# Reading the interface between a minibinder and an HTH DNA binding protein

The target, a helix-turn-helix (HTH) DNA binding protein: MARMGRNARPVSKATKALAEAIREAQGAANLSGAELARRAGIPYSSFRKIREGEVTISWEQIRMIVAALGIDATDLVTRAEEIEDGFSR

The starting minibinder, 68 residues long: FHHLPLDVQMSILLRMFKSGIRRLKRLEAKGPRAAKQIREANARLQRLLDAMKQVLFEDEEAEAAANQ

Backbone model:
């Protein structure tokens, strides 16, 4: 419900504004997870675990991902700020 | 800082992270002479990311406690 302490959605949508921005950018680039992992030079098994929340993403992995997507890391973080703002209304 | 609501803490950390990325880009444009500063900037960005993860972990921990 509106049990708002801080975040209403524990896992899928707004649990990590930066992670959500990455998922959104992947969709906008029209890349499968396998193709993005290949372009980023990240083994797919590691990439899958990152997307499923089994391991934490590092700054180095973020750099590889944004390079593979052809976007600027500042643009990614700007989007994360927008997602976080939209969550608070 | 730690006295602030978690969503405010997250907003501050995200803005600092964005600012740090811009600084890193300026350092990289300077080339190899800034290599130490680039390494330090990358380390700082990792620490900011870790701080944001900690804020999210605390929120998830509170939710898990409510489940039990």
């Amino acid at each position: 419900m509106a049990r708002m302490g801080r975040n209403a959605r524990p896992v899928s949508k707004a649990t990590k504004a930066l992670a959500e921005a990455i998922r959104e950018a992947q969709g906008a680039a029209n890349l499968s997870g396998a193709e993005l992992a290949r372009r980023a030079g990240i083994p797919y098994s590691s990439f899958r675990k990152i997307r499923e929340g089994e391991v934490t993403i590092s700054w180095e992995q973020i750099r590889m991902i944004v390079a593979a997507l052809g976007i600027d890391a500042t643009d990614l973080v700007t989007r994360a700020e927008e997602i976080e703002d939209g969550f608070s209304r | 800082f730690h006295h602030l609501p978690l969503d405010v803490q997250m907003s501050i950390l995200l803005r600092m992270f964005k600012s740090g990325i811009r600084r890193l880009k300026r350092l990289e444009a300077k080339g190899p002479r800034a290599a130490k500063q680039i390494r330090e900037a990358n380390a700082r960005l990792q620490r900011l990311l870790d701080a944001m993860k900690q804020v999210l972990f605390e929120d998830e921990e509170a939710e898990a406690a409510a489940n039990q």

The site centres on target Trp59, which both binder helices touch. Helix 1 also lies along the target's Asp72 to Glu84 stretch, which mixes acidic and nonpolar side chains, while helix 2 passes the target loop at Thr56 to Ser58. Every structure and outcome here is computed, with no measurement behind it.

Each variant is compared with the working design, the best so far.

## 1. p.Leu14Arg

Binder Leu14, in helix 1, rests against target Ala80 and Glu81. If it became arginine, would binding suffer?

Result: No, predicted binding improves, and this becomes the working design. Arg14 still touches target Glu81 and forms a salt bridge with Glu84, so positive charge probably suits this acidic patch. The pose shifts, costing binder Ser11 its hydrogen bond to target Glu84, and binder Leu49 and Leu56 their respective contacts with target Ile62 and Thr15.

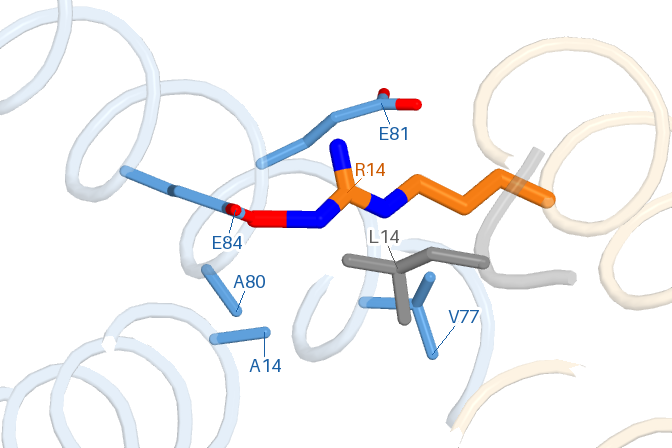
The p.Leu14Arg substitution, old side chain gray and new orange, with target Ala80, Glu81 and Glu84 in blue. Dashes in these pictures mark polar contacts in a single prediction; only those that persist from model to model count as bonds in the text.

## 2. p.Lys53Leu

Binder Lys53, in helix 2, touches target Thr56 and hydrogen-bonds to the Ile57 backbone. How does binding shift, if at all, with leucine?

Result: It shifts sharply downward in the prediction, and Lys53 stays. No reliable pose emerges, though a greasy side chain may be ill suited to these polar surroundings.

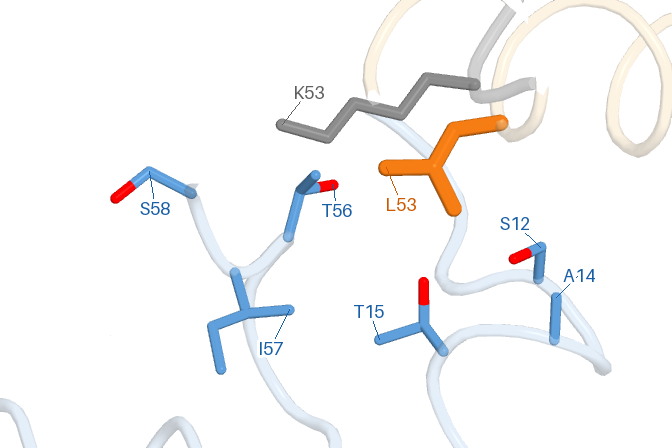
The p.Lys53Leu substitution near target Thr15, Thr56 and Ile57.

## 3. p.Leu56Met

In the working design, Leu56 of helix 2 lies against target Ser12 and Ala14. How would methionine change engagement?

Result: Modelled engagement is about unchanged, so Leu56 remains. Met56 touches only target Ala14, which suggests that the contact with Ser12 is dispensable.

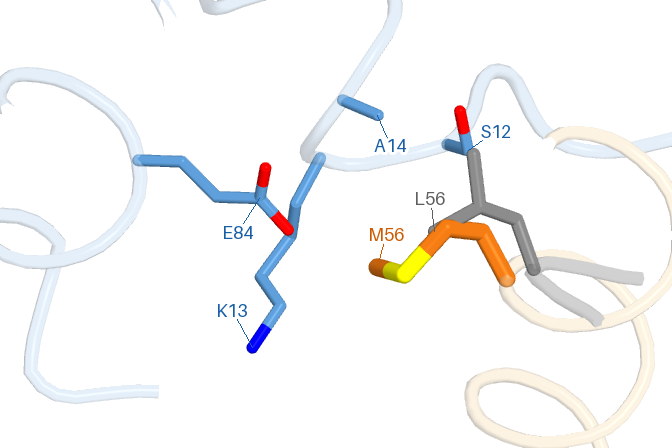
The p.Leu56Met substitution beside target Ser12, Lys13 and Ala14.

## 4. p.Leu45Arg

Binder Leu45, in helix 2, leans on target Trp59. Is the arginine variant a stronger binder than the working design?

Result: No, it is predicted to be far weaker and is dropped. Its placement is uncertain, but the likely cost is putting a long, charged side chain where a nonpolar one covered the ring.

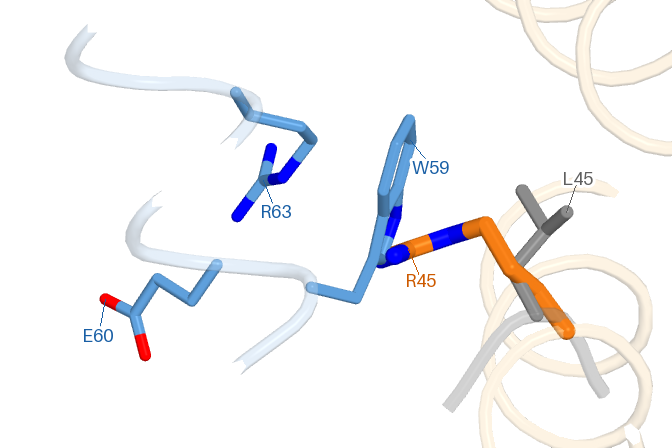
The p.Leu45Arg variant overlaid on the working design's pose, with target Trp59, Glu60 and Arg63.

## 5. p.Gln46Arg

Binder Gln46, in helix 2, touches target Trp59 and hydrogen-bonds to its backbone. Does arginine strengthen the binder's hold?

Result: No, computed binding gets much weaker, and Gln46 is kept. The complex cannot be modelled with confidence. Arginine may be unable to reproduce the shorter amide's backbone bond.

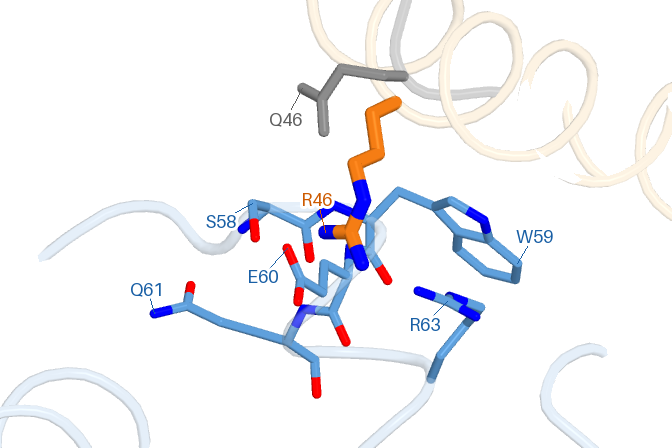
The p.Gln46Arg variant overlaid on the working design's pose, with target Ser58, Trp59 and Glu60.

## 6. p.Lys53Gly

Glycine removes the side chain of binder Lys53, which meets target Thr56 and Ile57. Which direction does binding move?

Result: Predicted binding stays about flat, and the working design stands. Gly53 makes no lasting contact, while binder Leu49 regains target Ile62. Lysine thus seems expendable, so leucine's penalty probably came from what it introduced.

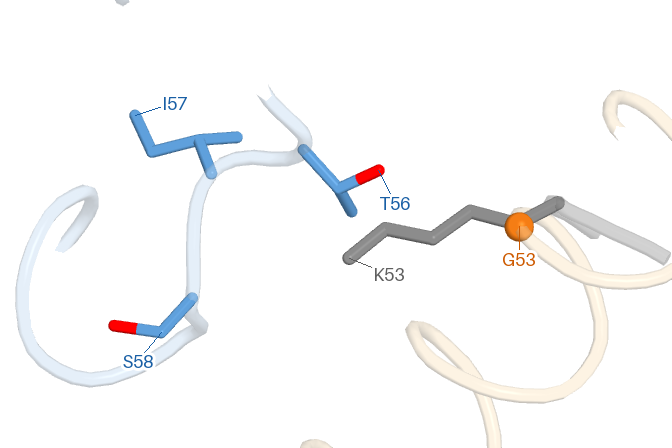
The p.Lys53Gly substitution beside target Thr56, Ile57 and Ser58.

## 7. p.Leu45His

If binder Leu45, against target Trp59, became histidine, would binding suffer?

Result: Yes, it is expected to suffer, so Leu45 stays. There is no dependable pose to inspect, but a polar ring seems a poor replacement for a hydrocarbon side chain here.

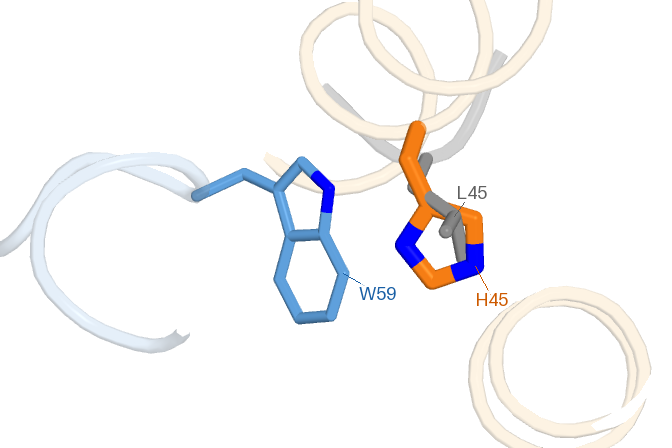
The p.Leu45His substitution with target Trp59.

## 8. p.Lys53Glu

Glutamate reverses the charge of binder Lys53, which contacts target Thr56 and the Ile57 backbone. How does binding shift, if at all?

Result: It shifts strongly upward in the prediction, and Glu53 joins Arg14 in the working design. Glu53 hydrogen-bonds to target Ser12 and Thr15, whose hydroxyls probably suit a carboxylate. Binder Arg14 also gains a salt bridge with target Asp85, and binder Gln46 a contact with target Ser58.

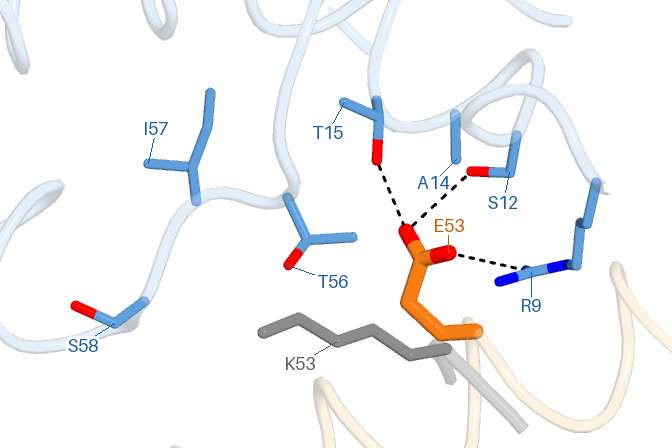
The p.Lys53Glu substitution among target Ser12, Thr15, Thr56 and Ile57.

## 9. p.Phe57Leu

Binder Phe57, in helix 2, rests on target Arg9. How would leucine change engagement?

Result: It strengthens modelled engagement, and Leu57 is carried forward. It settles against target Pro10, Val11 and Ser12, perhaps because a smaller side chain fits this loop better. Binder Glu53 now also nestles against target Ser12 and bonds to its backbone, and binder Glu28 forms a salt bridge with target Arg63.

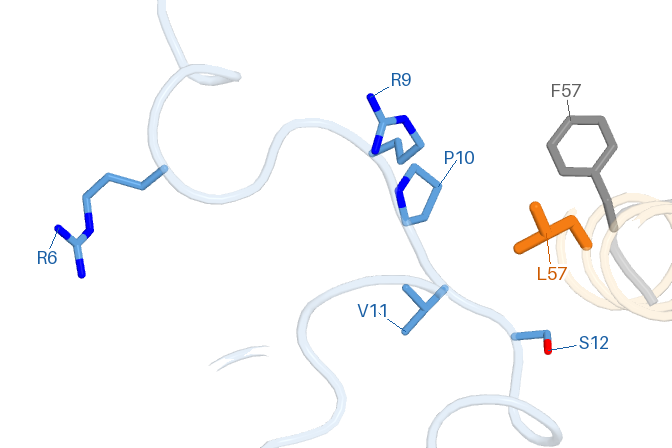
The p.Phe57Leu substitution along target Arg9, Pro10, Val11 and Ser12.

## 10. p.Gln46Arg

Binder Gln46 now touches target Ser58 and still bonds to the Trp59 backbone. In this setting, is the arginine variant the stronger binder?

Result: No, it is again predicted to be far weaker and is set aside. Arg46 forms a salt bridge with target Glu60 but loses glutamine's contacts. Binder Leu24 gains target Arg63, while binder Leu56 loses target Lys13. The charge pair apparently cannot replace the backbone bond.

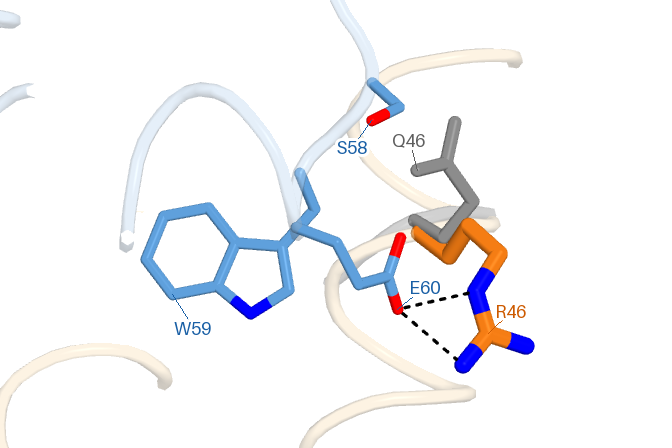
The p.Gln46Arg substitution beside target Ser58, Trp59 and Glu60.

## 11. p.Leu56Phe

Binder Leu56 now spans target Ser12, Lys13 and Ala14. Does phenylalanine strengthen the hold?

Result: No, computed binding gets much weaker, so Leu56 remains. Phe56 keeps target Ser12 and Ala14 but loses Lys13. That small change hardly explains the drop, although a rigid ring may fit poorly where flexible methionine is tolerated.

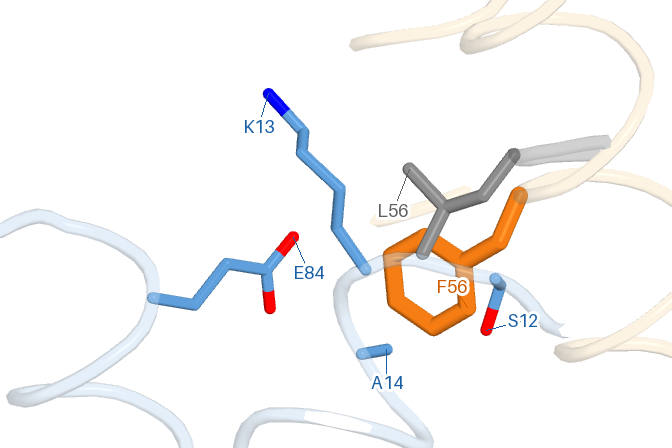
The p.Leu56Phe substitution near target Ser12, Lys13 and Ala14.

## 12. p.Leu45Ser

Which direction does binding move when binder Leu45, on target Trp59, shrinks to serine?

Result: Steeply downward in the prediction, and the variant is dropped. No trustworthy pose is found. As with arginine and histidine, the likely cause is lost nonpolar cover for the tryptophan.

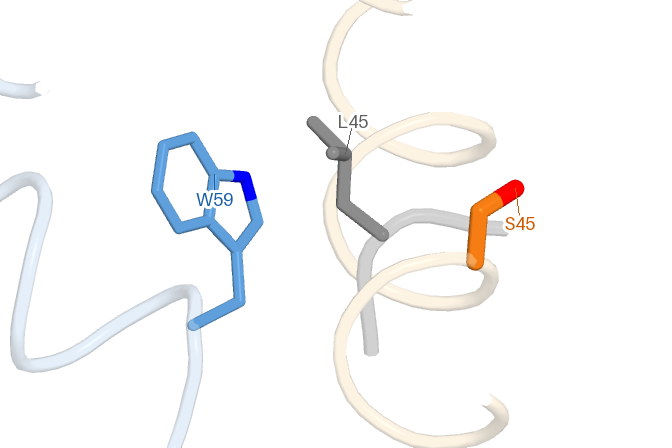
The p.Leu45Ser variant overlaid on the working design's pose, with target Trp59.

## 13. p.Leu45Val

If valine replaced binder Leu45 against target Trp59, would binding suffer?

Result: No, it is expected to hold about steady, and the working design is unchanged. Val45 still meets the tryptophan, though binder Ile21 loses target Ala73. A smaller side chain seems sufficient if it is nonpolar.

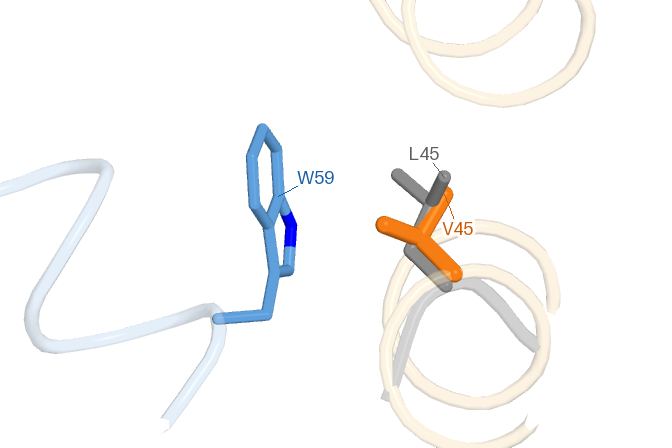
The p.Leu45Val substitution beside target Trp59.

## 14. p.Lys25Gln

Binder Lys25, in helix 1, forms a salt bridge with target Asp72. How does binding shift, if at all, with glutamine?

Result: Predicted binding hardly shifts, and Lys25 stays. Gln25 hydrogen-bonds to the same aspartate, suggesting that a neutral polar partner serves about as well.

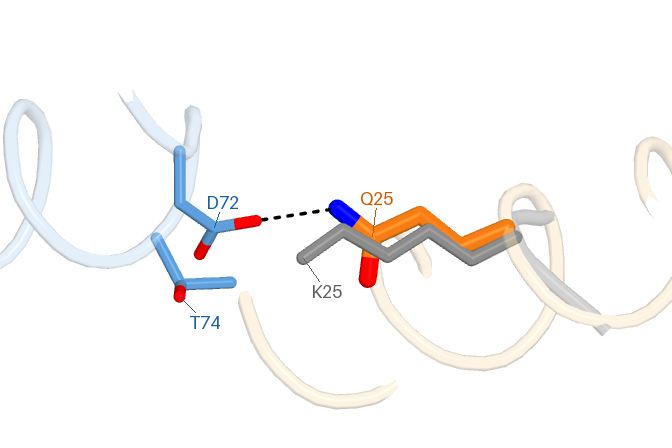
The p.Lys25Gln substitution near target Asp72 and Thr74.

## 15. p.Leu45Ile

Isoleucine branches closer to the backbone than binder Leu45, which contacts target Trp59. How would this substitution change engagement?

Result: It leaves modelled engagement much the same, so Leu45 is retained. As with valine, the tryptophan contact survives and binder Ile21 loses target Ala73. Aliphatic character appears to matter more than exact shape.

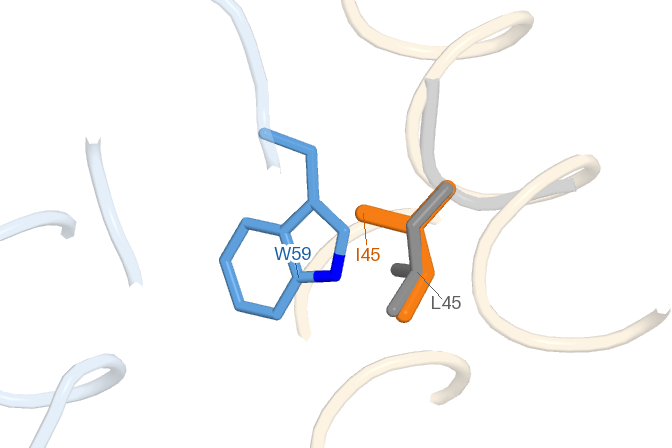
The p.Leu45Ile substitution with target Trp59.

## 16. p.Asn42Arg

Binder Asn42, in helix 2, lies against target Trp59 and hydrogen-bonds to both it and target Arg63. Is the arginine variant a stronger binder?

Result: No, it is predicted to be roughly equivalent, and Asn42 stays. Arg42 still touches the tryptophan and forms a salt bridge with target Glu60. That may offset the lost hydrogen bonds and the nearby positive charge of target Arg63.

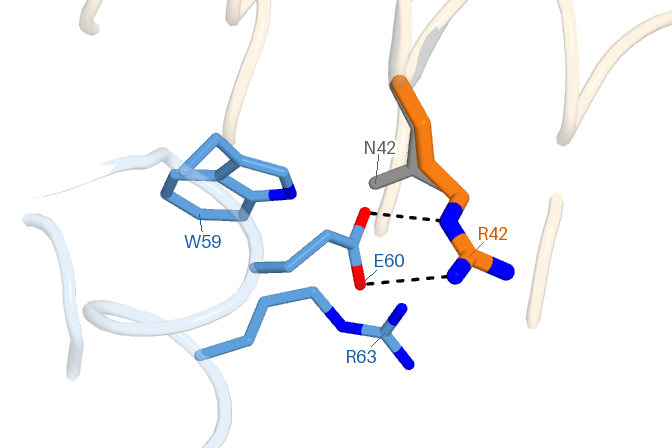
The p.Asn42Arg substitution among target Trp59, Glu60 and Arg63.

## 17. p.Leu56Ser

Binder Leu56 lies along target Ser12, Lys13 and Ala14. Does serine strengthen the hold?

Result: No, computed binding stays roughly where it was, and Leu56 is kept. Ser56 hydrogen-bonds to the backbone of target Ala14. Binder Glu60 now touches target Lys13, and binder Glu63 forms a salt bridge with that lysine, while binder Leu57 loses target Val11. These gains plausibly balance the lost packing.

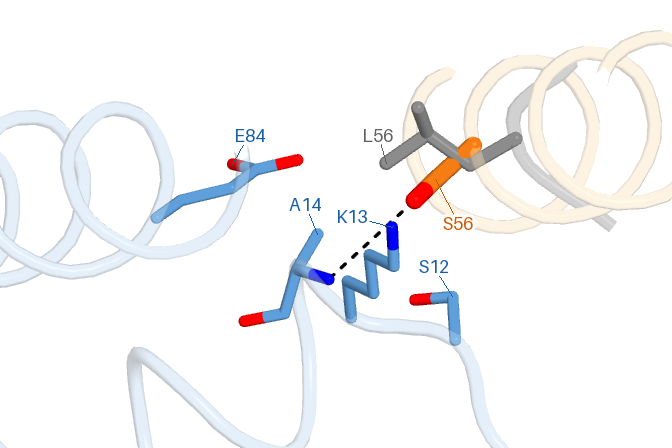
The p.Leu56Ser substitution beside target Ser12, Lys13 and Ala14.

## 18. p.Asn42Leu

Binder Asn42 hydrogen-bonds to target Trp59 and Arg63. Which direction does binding move with the similarly sized leucine?

Result: Far downward in the prediction, so Asn42 remains. The binder finds no convincing placement. Since arginine is tolerated, this position probably needs polar interactions that leucine cannot supply.

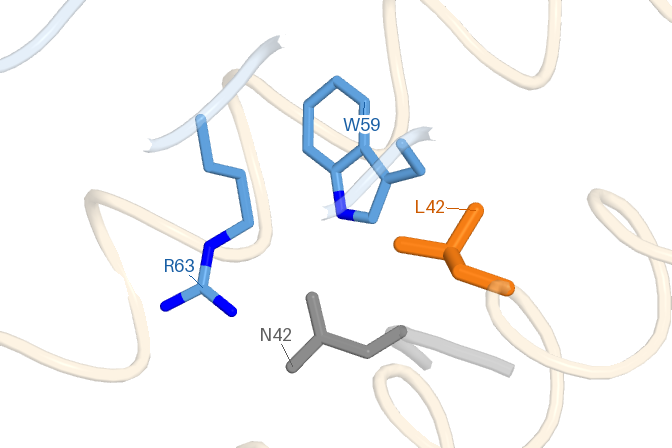
The p.Asn42Leu variant overlaid on the working design's pose, with target Trp59 and Arg63.

## What this target wants from a binder

The best design overall is p.Leu14Arg + p.Lys53Glu + p.Phe57Leu. It is predicted to bind far better than the start, with a confidently modelled interface.

Its sequence: FHHLPLDVQMSILRRMFKSGIRRLKRLEAKGPRAAKQIREANARLQRLLDAMEQVLLEDEEAEAAANQ

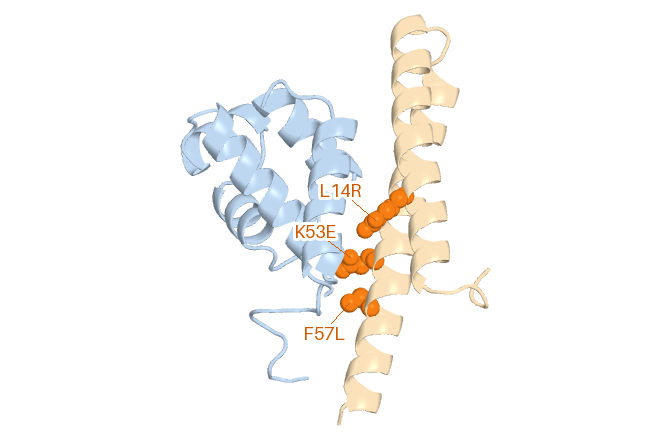
The whole complex, target pale blue and binder pale orange, with the side chains of p.Leu14Arg + p.Lys53Glu + p.Phe57Leu as orange spheres.

The predictions favor nonpolar cover for target Trp59. Binder Phe17, Ile21, Leu24 and Leu49 contribute to it, though none is varied here, and position 45 accepts leucine, valine or isoleucine. Beside this core, they favor binder Gln46 for its backbone bond and a polar partner, asparagine or arginine, at 42.

On helix 1, they favor Arg14 facing target Glu84 and Asp85, with lysine or glutamine at 25 facing target Asp72. On helix 2, they favor Glu53 for target Ser12 and Thr15, and Leu57 for the target's Pro10 to Ser12 loop. Binder position 56 tolerates leucine, methionine or serine.

In the binder, the predictions argue against polar or charged residues at 45, leucine at 42 or 53, arginine at 46 and phenylalanine at 56.